The starting design was a 113-residue nanobody directed at a DUF985 domain-containing protein from Paracoccaceae. All structures and outcomes described here came from prediction, and none was measured in an experiment.

Target sequence: MTPTPEHYIKALNLEPHAEGGWYNRKWREDDGTERGSASAIYYLLEEGQKSAWHRNTFAEMWLWHAGHPLIIETCSDQDGPVSRQTVDQLHPQGFVAKDLWQTARPVSGWTLVTCVVSPGFDVSGWELAPEGWAPSAGLKA

Starting nanobody: DVQLVESGGGLVQPGGSLRLSCAASESIAGIKYLAWYRQGPGEQRELVAVINSNGVTMYADSVKGRFTISRDNAKNMVYLLMSNLRPEDTAVYYCNRTRREPWGQGTQVTVSS

Structure prediction before any mutation:
Amino acid sequence: MTPTPEHYIKALNLEPHAEGGWYNRKWREDDGTERGSASAIYYLLEEGQKSAWHRNTFAEMWLWHAGHPLIIETCSDQDGPVSRQTVDQLHPQGFVAKDLWQTARPVSGWTLVTCVVSPGFDVSGWELAPEGWAPSAGLKA
Amino acid sequence: DVQLVESGGGLVQPGGSLRLSCAASESIAGIKYLAWYRQGPGEQRELVAVINSNGVTMYADSVKGRFTISRDNAKNMVYLLMSNLRPEDTAVYYCNRTRREPWGQGTQVTVSS
């Protein structure tokens, strides 16, 4: 029996994320700096949820674990084209360079990932897009 | 456009507490994100705390455990309760809908012995 999102939320002690979905930080590499050299969370998106448009001053890797495929969309600015990558069982790694706007959502159903960032996450390096913000351009050809 | 007016700043000793208020000119019930930012002398404005429409919050690591953001949709108010204040919390504090122009005047918080 494949676990449900509720099973993961309880088992991994996930809590709501302001960006959307559910998370728990499992690891931060303490290298003596304020942020550390890297950090990782479990991140779960239920059906209909998304990681809201945001950008980070740090690079990020999305690592697919379970559920349905996840679409990740990026753009360098609001006027630029949108690039898309899908992570799933066969292609579980997705990468987002620092300073790119990004969003993510399950193709269907739910998705569980690990998000690894380098340097380590802090809210000071995390920017939510303004309400109503979306890229004006279509997908990259 | 919703105007957001900050108040409640002042001079406080280290270890002290303040509650900042943000009064909105219109209903905030439909606003997805409301946040507090701060800008210290010679520094860039940085996000301190955010609260979404479901009441879910996130905080900068530097203030986690000491600051609490809240929203009162009925009164059209956003609050930042600051406790155990430190000299490095000295800044002008701004309330905003996540980096949306224009910014308010802010409210000065000074933590000094």

Residues are numbered sequentially along each chain, not by an antibody scheme. In the starting model, the nanobody covered two main stretches of the target, P16 to A18 and F121 to E131. In CDR1, Y33 hydrogen-bonded to the backbone of target A18 and lay against L128, while K32 met E131. In CDR2, V56 covered target P16 to A18, V50 rested on W126, and M58 reached across H17, A18, F121, V123 and W126. Framework L47 also met target V123 and W126, and framework D61 formed a salt bridge with R28 while sitting near the like-charged D122. In CDR3, R97 and R99 paired with target E131 and E127, respectively.

Each mutant was built from, and compared with, the best design up to that point, called the baseline.

## Mutant 1: Y33W/G55A

Y33W/G55A was predicted to bind more tightly than the starting design. In CDR1, tryptophan kept the hydrogen bond to the backbone of target A18 and the contact with L128, and it also reached target A52. An indole offers a donor on a broader nonpolar face, which may suit this spot. Position 55 in CDR2 stayed clear of the target, though its share of the gain could not be separated. Both swaps entered the baseline.

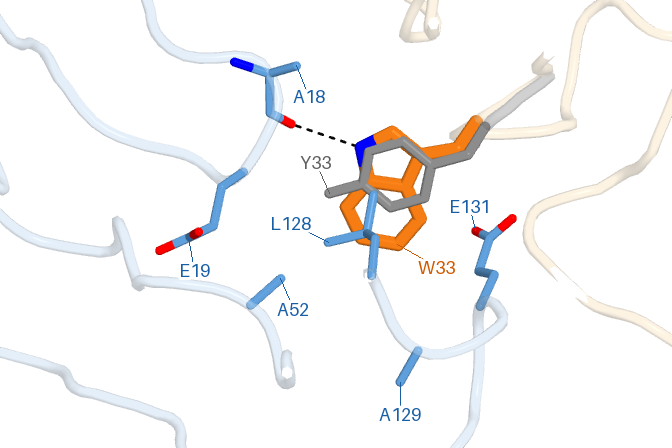
Y33W near target A18, A52 and L128, with the old side chain gray, the new one orange and target residues blue. Here and below, any dashes link polar atoms that lie close in one sampled model; a bond that most other predictions lack is treated as absent in the text.

## Mutant 2: N52H/V56P

The CDR2 pair N52H/V56P was expected to reduce affinity sharply. In the baseline, N52 grazed target H17 and A18, and V56 covered P16 to A18. The mutant could not be placed reliably on the target, so there were no new contacts to interpret. A bulkier residue at 52, a stiffer backbone at 56 or both might have disturbed the loop. Neither swap was kept.

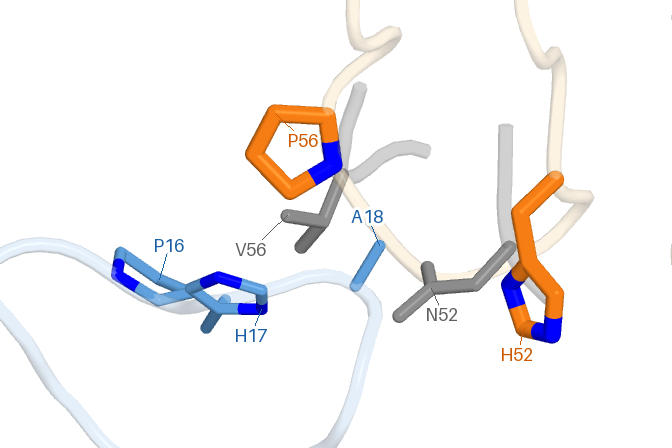
N52H and V56P beside target P16, H17 and A18.

## Mutant 3: M58Q/R99N

M58Q/R99N was computed to be unfavorable and was set aside. Glutamine at 58 gained a hydrogen bond to target H17 and still met A18 and W126, but it no longer reached F121. In CDR3, asparagine replaced the salt bridge and packing against target E127 with a hydrogen bond. Both swaps thus traded side-chain packing for polar contact, and either could have carried the cost.

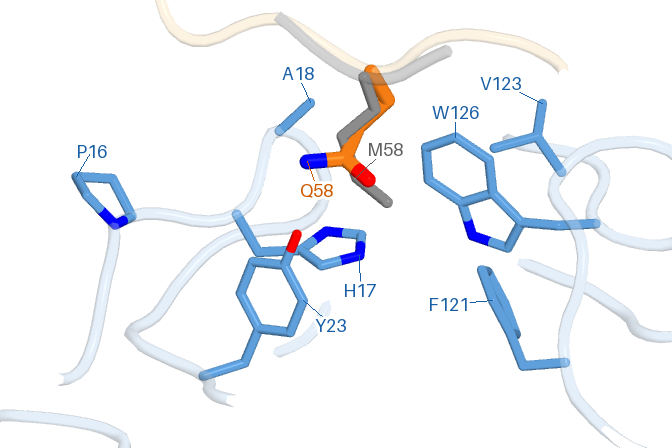
M58Q among target H17, A18, F121, V123 and W126.

## Mutant 4: I28L/N52S

I28L/N52S left predicted affinity essentially unchanged. Position 28 in CDR1 lay away from the target with either side chain, and serine at 52 gave up only a faint touch on target H17 and A18. A salt bridge appeared between binder D61 and target R25 without evident benefit. The baseline stayed as it was.

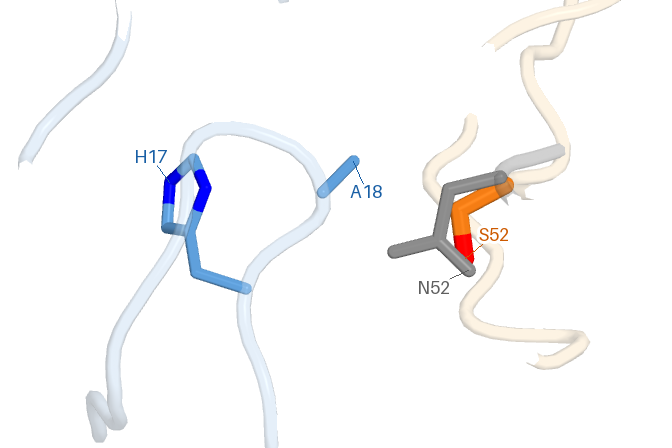
N52S beside target H17 and A18.

## Mutant 5: I31Q/R99H

I31Q/R99H was computed to be neutral and was not adopted. Position 31 in CDR1 skimmed target E131 before and after. Histidine at 99 still lay against target E127 but lacked the salt bridge, while binder R100 gained contact with P130 and binder D61 paired with R25. The ion pair at 99 therefore appeared dispensable, or at least replaceable by contacts elsewhere.

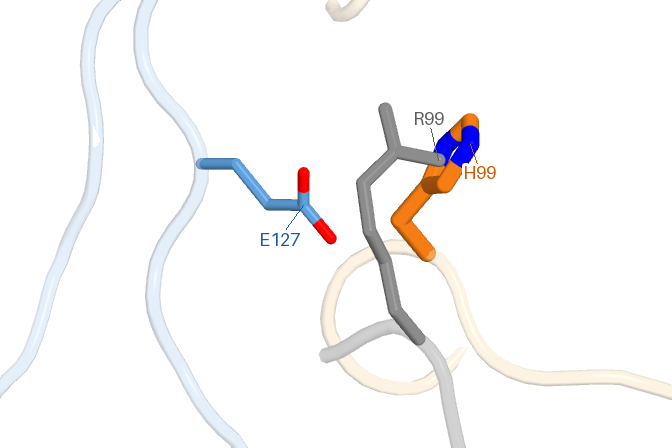
R99H next to target E127.

## Mutant 6: I31L/W33F

With I31L/W33F, the nanobody was predicted to bind more weakly, and the baseline stood. Leucine at 31 remained marginal to target E131. Phenylalanine at 33 preserved the contacts with target A52 and L128 but, having no side-chain donor, lost the hydrogen bond to the A18 backbone. Binder N52 took up a bond to that backbone instead. The missing donor at 33 was the likelier cause, although the swaps were not separated.

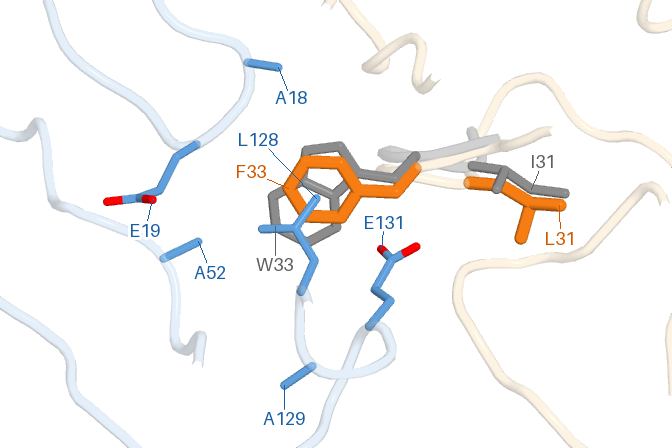
W33F and I31L near target A18, A52, L128 and E131.

## Mutant 7: I28L/R99S

I28L/R99S was expected to enhance affinity and became the baseline. Serine at 99 exchanged the salt bridge to target E127 for a hydrogen bond while staying in close contact, and neighboring binder T98 gained a hydrogen bond to the backbone of target A129. A short polar side chain may have let CDR3 settle closer to this stretch. L28 again lay off the interface, which pointed toward R99S without isolating it.

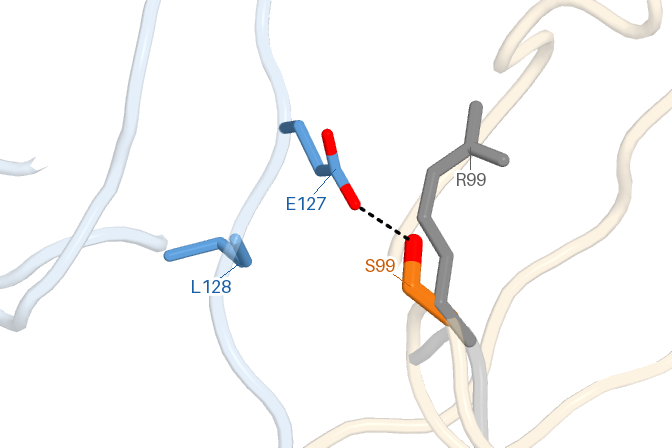
R99S beside target E127 and L128.

## Mutant 8: R100G

The single CDR3 swap R100G was computed to be unfavorable. Arginine had lain against target P130 and hydrogen-bonded to the backbone of E131, and glycine did neither. The bond from binder T98 to target A129 also disappeared, while one from binder N52 to the A18 backbone formed. The long side chain probably helped anchor the loop, and glycine may have loosened it further. R100 was retained.

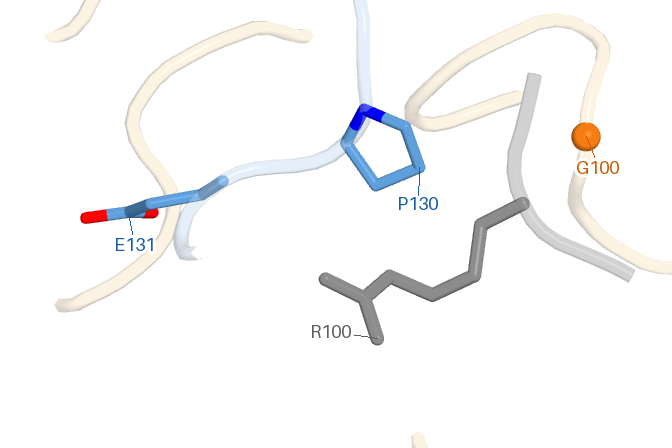
R100G near target P130 and E131.

## Mutant 9: I31V/N52S

Tighter binding was predicted for I31V/N52S, and both swaps were carried forward. Valine at 31 only brushed target E131, as isoleucine had, and serine at 52 withdrew from the edge of H17 and A18. These contacts did not explain the gain, particularly as N52S had been part of a neutral pair in mutant 4.

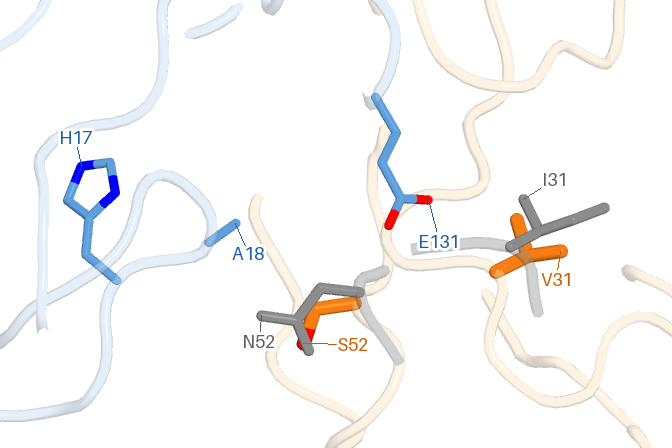
I31V and N52S with target H17, A18 and E131.

## Mutant 10: W33H/S99N

W33H/S99N was computed to be strongly unfavorable and was discarded. Histidine at 33 kept the hydrogen bond to target A18 and the contact with L128, but the smaller ring lost A52 and E131. Asparagine at 99 engaged target E127 much as serine had, yet binder T98 lost its hold on L128 and A129. Either swap could have contributed. Together with mutant 6, this suggested that position 33 benefited from both a donor and a large ring.

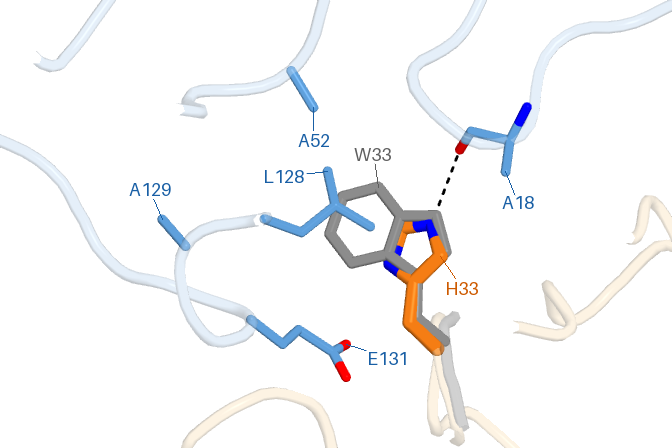
W33H among target A18, A52, L128 and E131.

## Mutant 11: M58S

On its own, M58S was expected to reduce affinity greatly. Methionine had spanned target H17, A18, F121, V123 and W126, whereas serine reached only W126. Binder W33 also lost contact with target E131. The long, flexible, nonpolar side chain seemed to fill a largely hydrophobic space between the two stretches of the target, which serine left mostly empty. M58 stayed in the baseline.

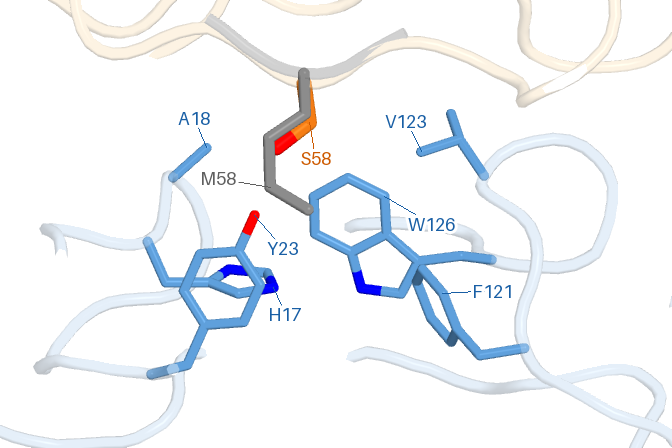
M58S facing target H17, A18, F121, V123 and W126.

## Mutant 12: V50Y

V50Y was predicted to bind far more weakly and was dropped. Valine at this CDR2 position had rested against target W126, and with tyrosine the model found no dependable arrangement of the complex. A plausible reading was that the space beside W126 accommodated a compact aliphatic group but not an aromatic ring.

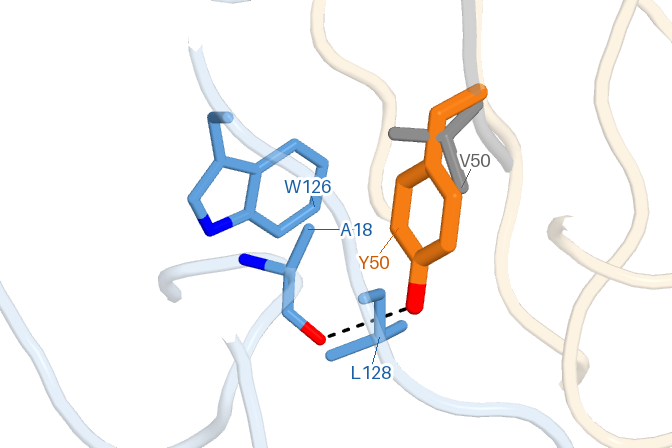
V50Y near target A18, W126 and L128.

## Mutant 13: S99W/R100N

A large loss of affinity was expected from S99W/R100N, so the baseline was kept. Tryptophan at 99 lay against target E127 without the hydrogen bond that serine had made. Asparagine at 100 lost both P130 and the E131 backbone, echoing R100G. CDR3 thus gave up polar anchors at adjacent positions, and the cost could not be divided between them.

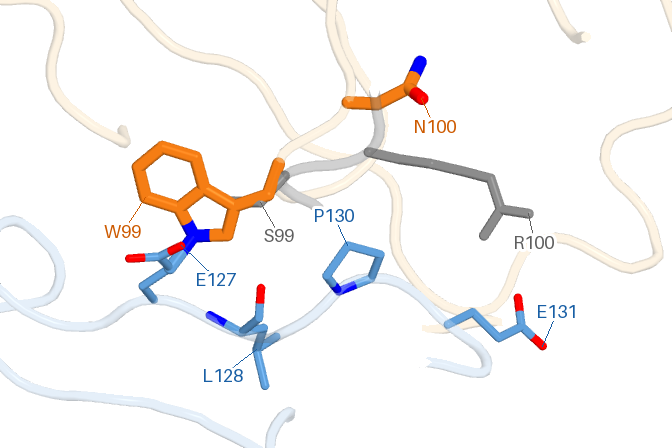
S99W and R100N along target E127, L128, P130 and E131.

## Mutant 14: M58L/S99A

M58L/S99A was computed to be highly unfavorable and was not retained. Leucine at 58 held target V123 and W126 but lost H17, A18 and F121, suggesting that hydrophobicity without methionine's reach was insufficient. Alanine at 99, lacking a hydroxyl, scarcely met target E127. The hydrogen bonds from binder T98 and R100 to the target backbone vanished too, so both CDR2 and CDR3 had lost contacts.

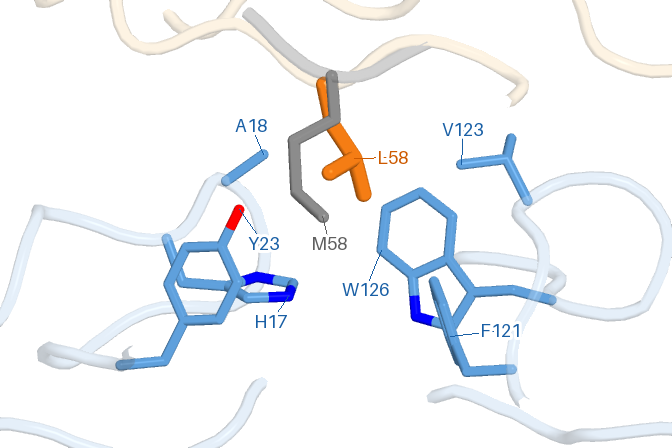
M58L among target H17, A18, F121, V123 and W126.

## Mutant 15: V56P

V56P alone was predicted to bind more tightly and joined the baseline. Proline touched only target P16, where valine had also covered H17 and A18. However, binder A55 now lay against P16 and H17, and W33 gained packing against A18. Meanwhile, binder M58 lost contact with target A18, and D61 lost its salt bridge to R28. Proline may have fixed the CDR2 turn in a shape that brought its neighbor onto the target. The result suggested that the loss in mutant 2 arose from N52H or from the combination, although the baseline had changed since then.

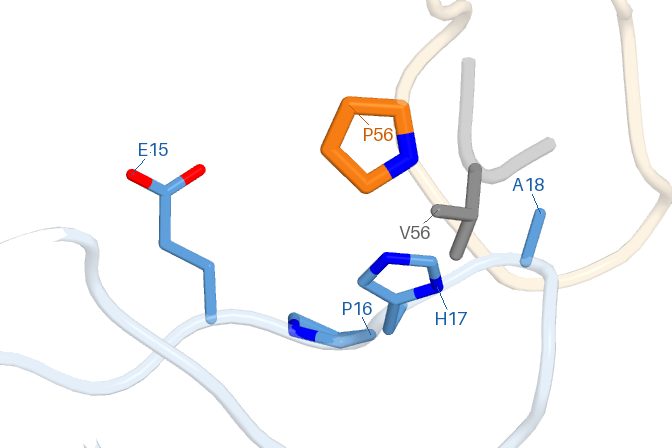
V56P beside target E15, P16, H17 and A18.

## Mutant 16: A55G/T98I

A55G/T98I was expected to reduce affinity markedly and was rejected. Glycine at 55 removed the methyl group that had come to rest against target P16 to A18. Isoleucine at 98 still met target L128 but lost the hydrogen bond to the A129 backbone, consistent with a role for threonine's hydroxyl. The bond from binder S99 to target E127 also went, as did the packing of W33 against A18 and of framework E46 against S124. Neither swap could be singled out.

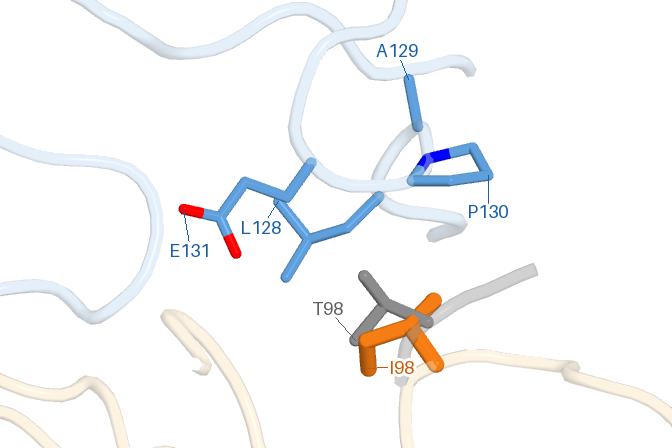
T98I along target L128, A129, P130 and E131.

## Mutant 17: S99I

Weaker binding was predicted for S99I, leaving S99 in place. Isoleucine stayed against target E127 and gained a main-chain hydrogen bond with L128, but it lost serine's bond to E127. Binder K32 also lost its backbone hydrogen bond to target E131. A branched nonpolar group probably made a poorer neighbor for the carboxylate than a small hydroxyl did.

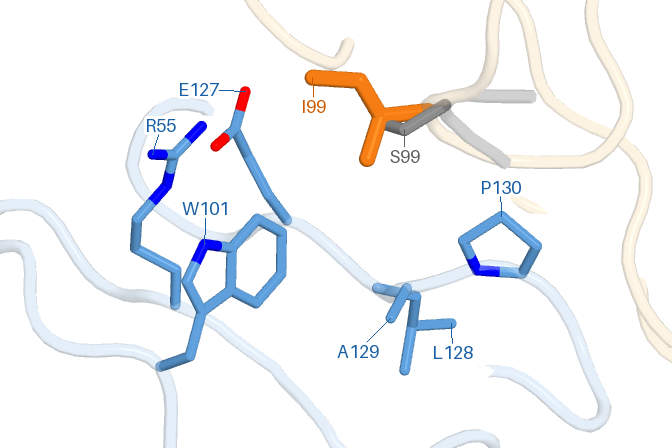
S99I near target E127, L128, A129 and P130.

## The final design

The best design was mutant 15, which carried I28L/I31V/Y33W/N52S/G55A/V56P/R99S relative to the start. It was predicted to bind far more tightly than the starting nanobody, and its interface was modelled with confidence.

Final sequence: DVQLVESGGGLVQPGGSLRLSCAASESLAGVKWLAWYRQGPGEQRELVAVISSNAPTMYADSVKGRFTISRDNAKNMVYLLMSNLRPEDTAVYYCNRTSREPWGQGTQVTVSS

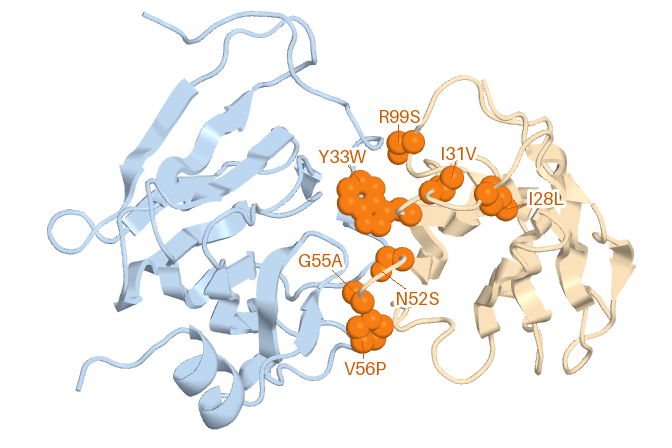
The final complex, with the target pale blue, the binder pale orange and side chains that differ from the start shown as orange spheres.

Against this target, the predictions favored a nonpolar core flanked by hydrogen bonds to the target backbone. At binder position 33 they favored tryptophan, a large ring with a donor, joining target A18 to A52, L128 and E131. At 58 they favored methionine, long enough to span target H17, V123 and W126, with L47 alongside and a compact valine at 50. At the CDR2 turn, A55 followed by P56 suited target P16 to A18. Along target E127 to E131, the preferred CDR3 had threonine at 98 for the A129 backbone, a small polar serine at 99 for E127, and arginine at 100 for P130 and the E131 backbone.

The predictions disfavored an aromatic ring at binder position 50, a short side chain at 58, a nonpolar one at 99 and loss of the arginine at 100. On evidence from paired swaps only, they also disfavored smaller rings at 33, histidine at 52, glutamine or leucine at 58, and glycine at 55 together with isoleucine at 98. Although the site was acidic, the favored design relied on close fit and hydrogen bonds, and it did without the salt bridges present at the start.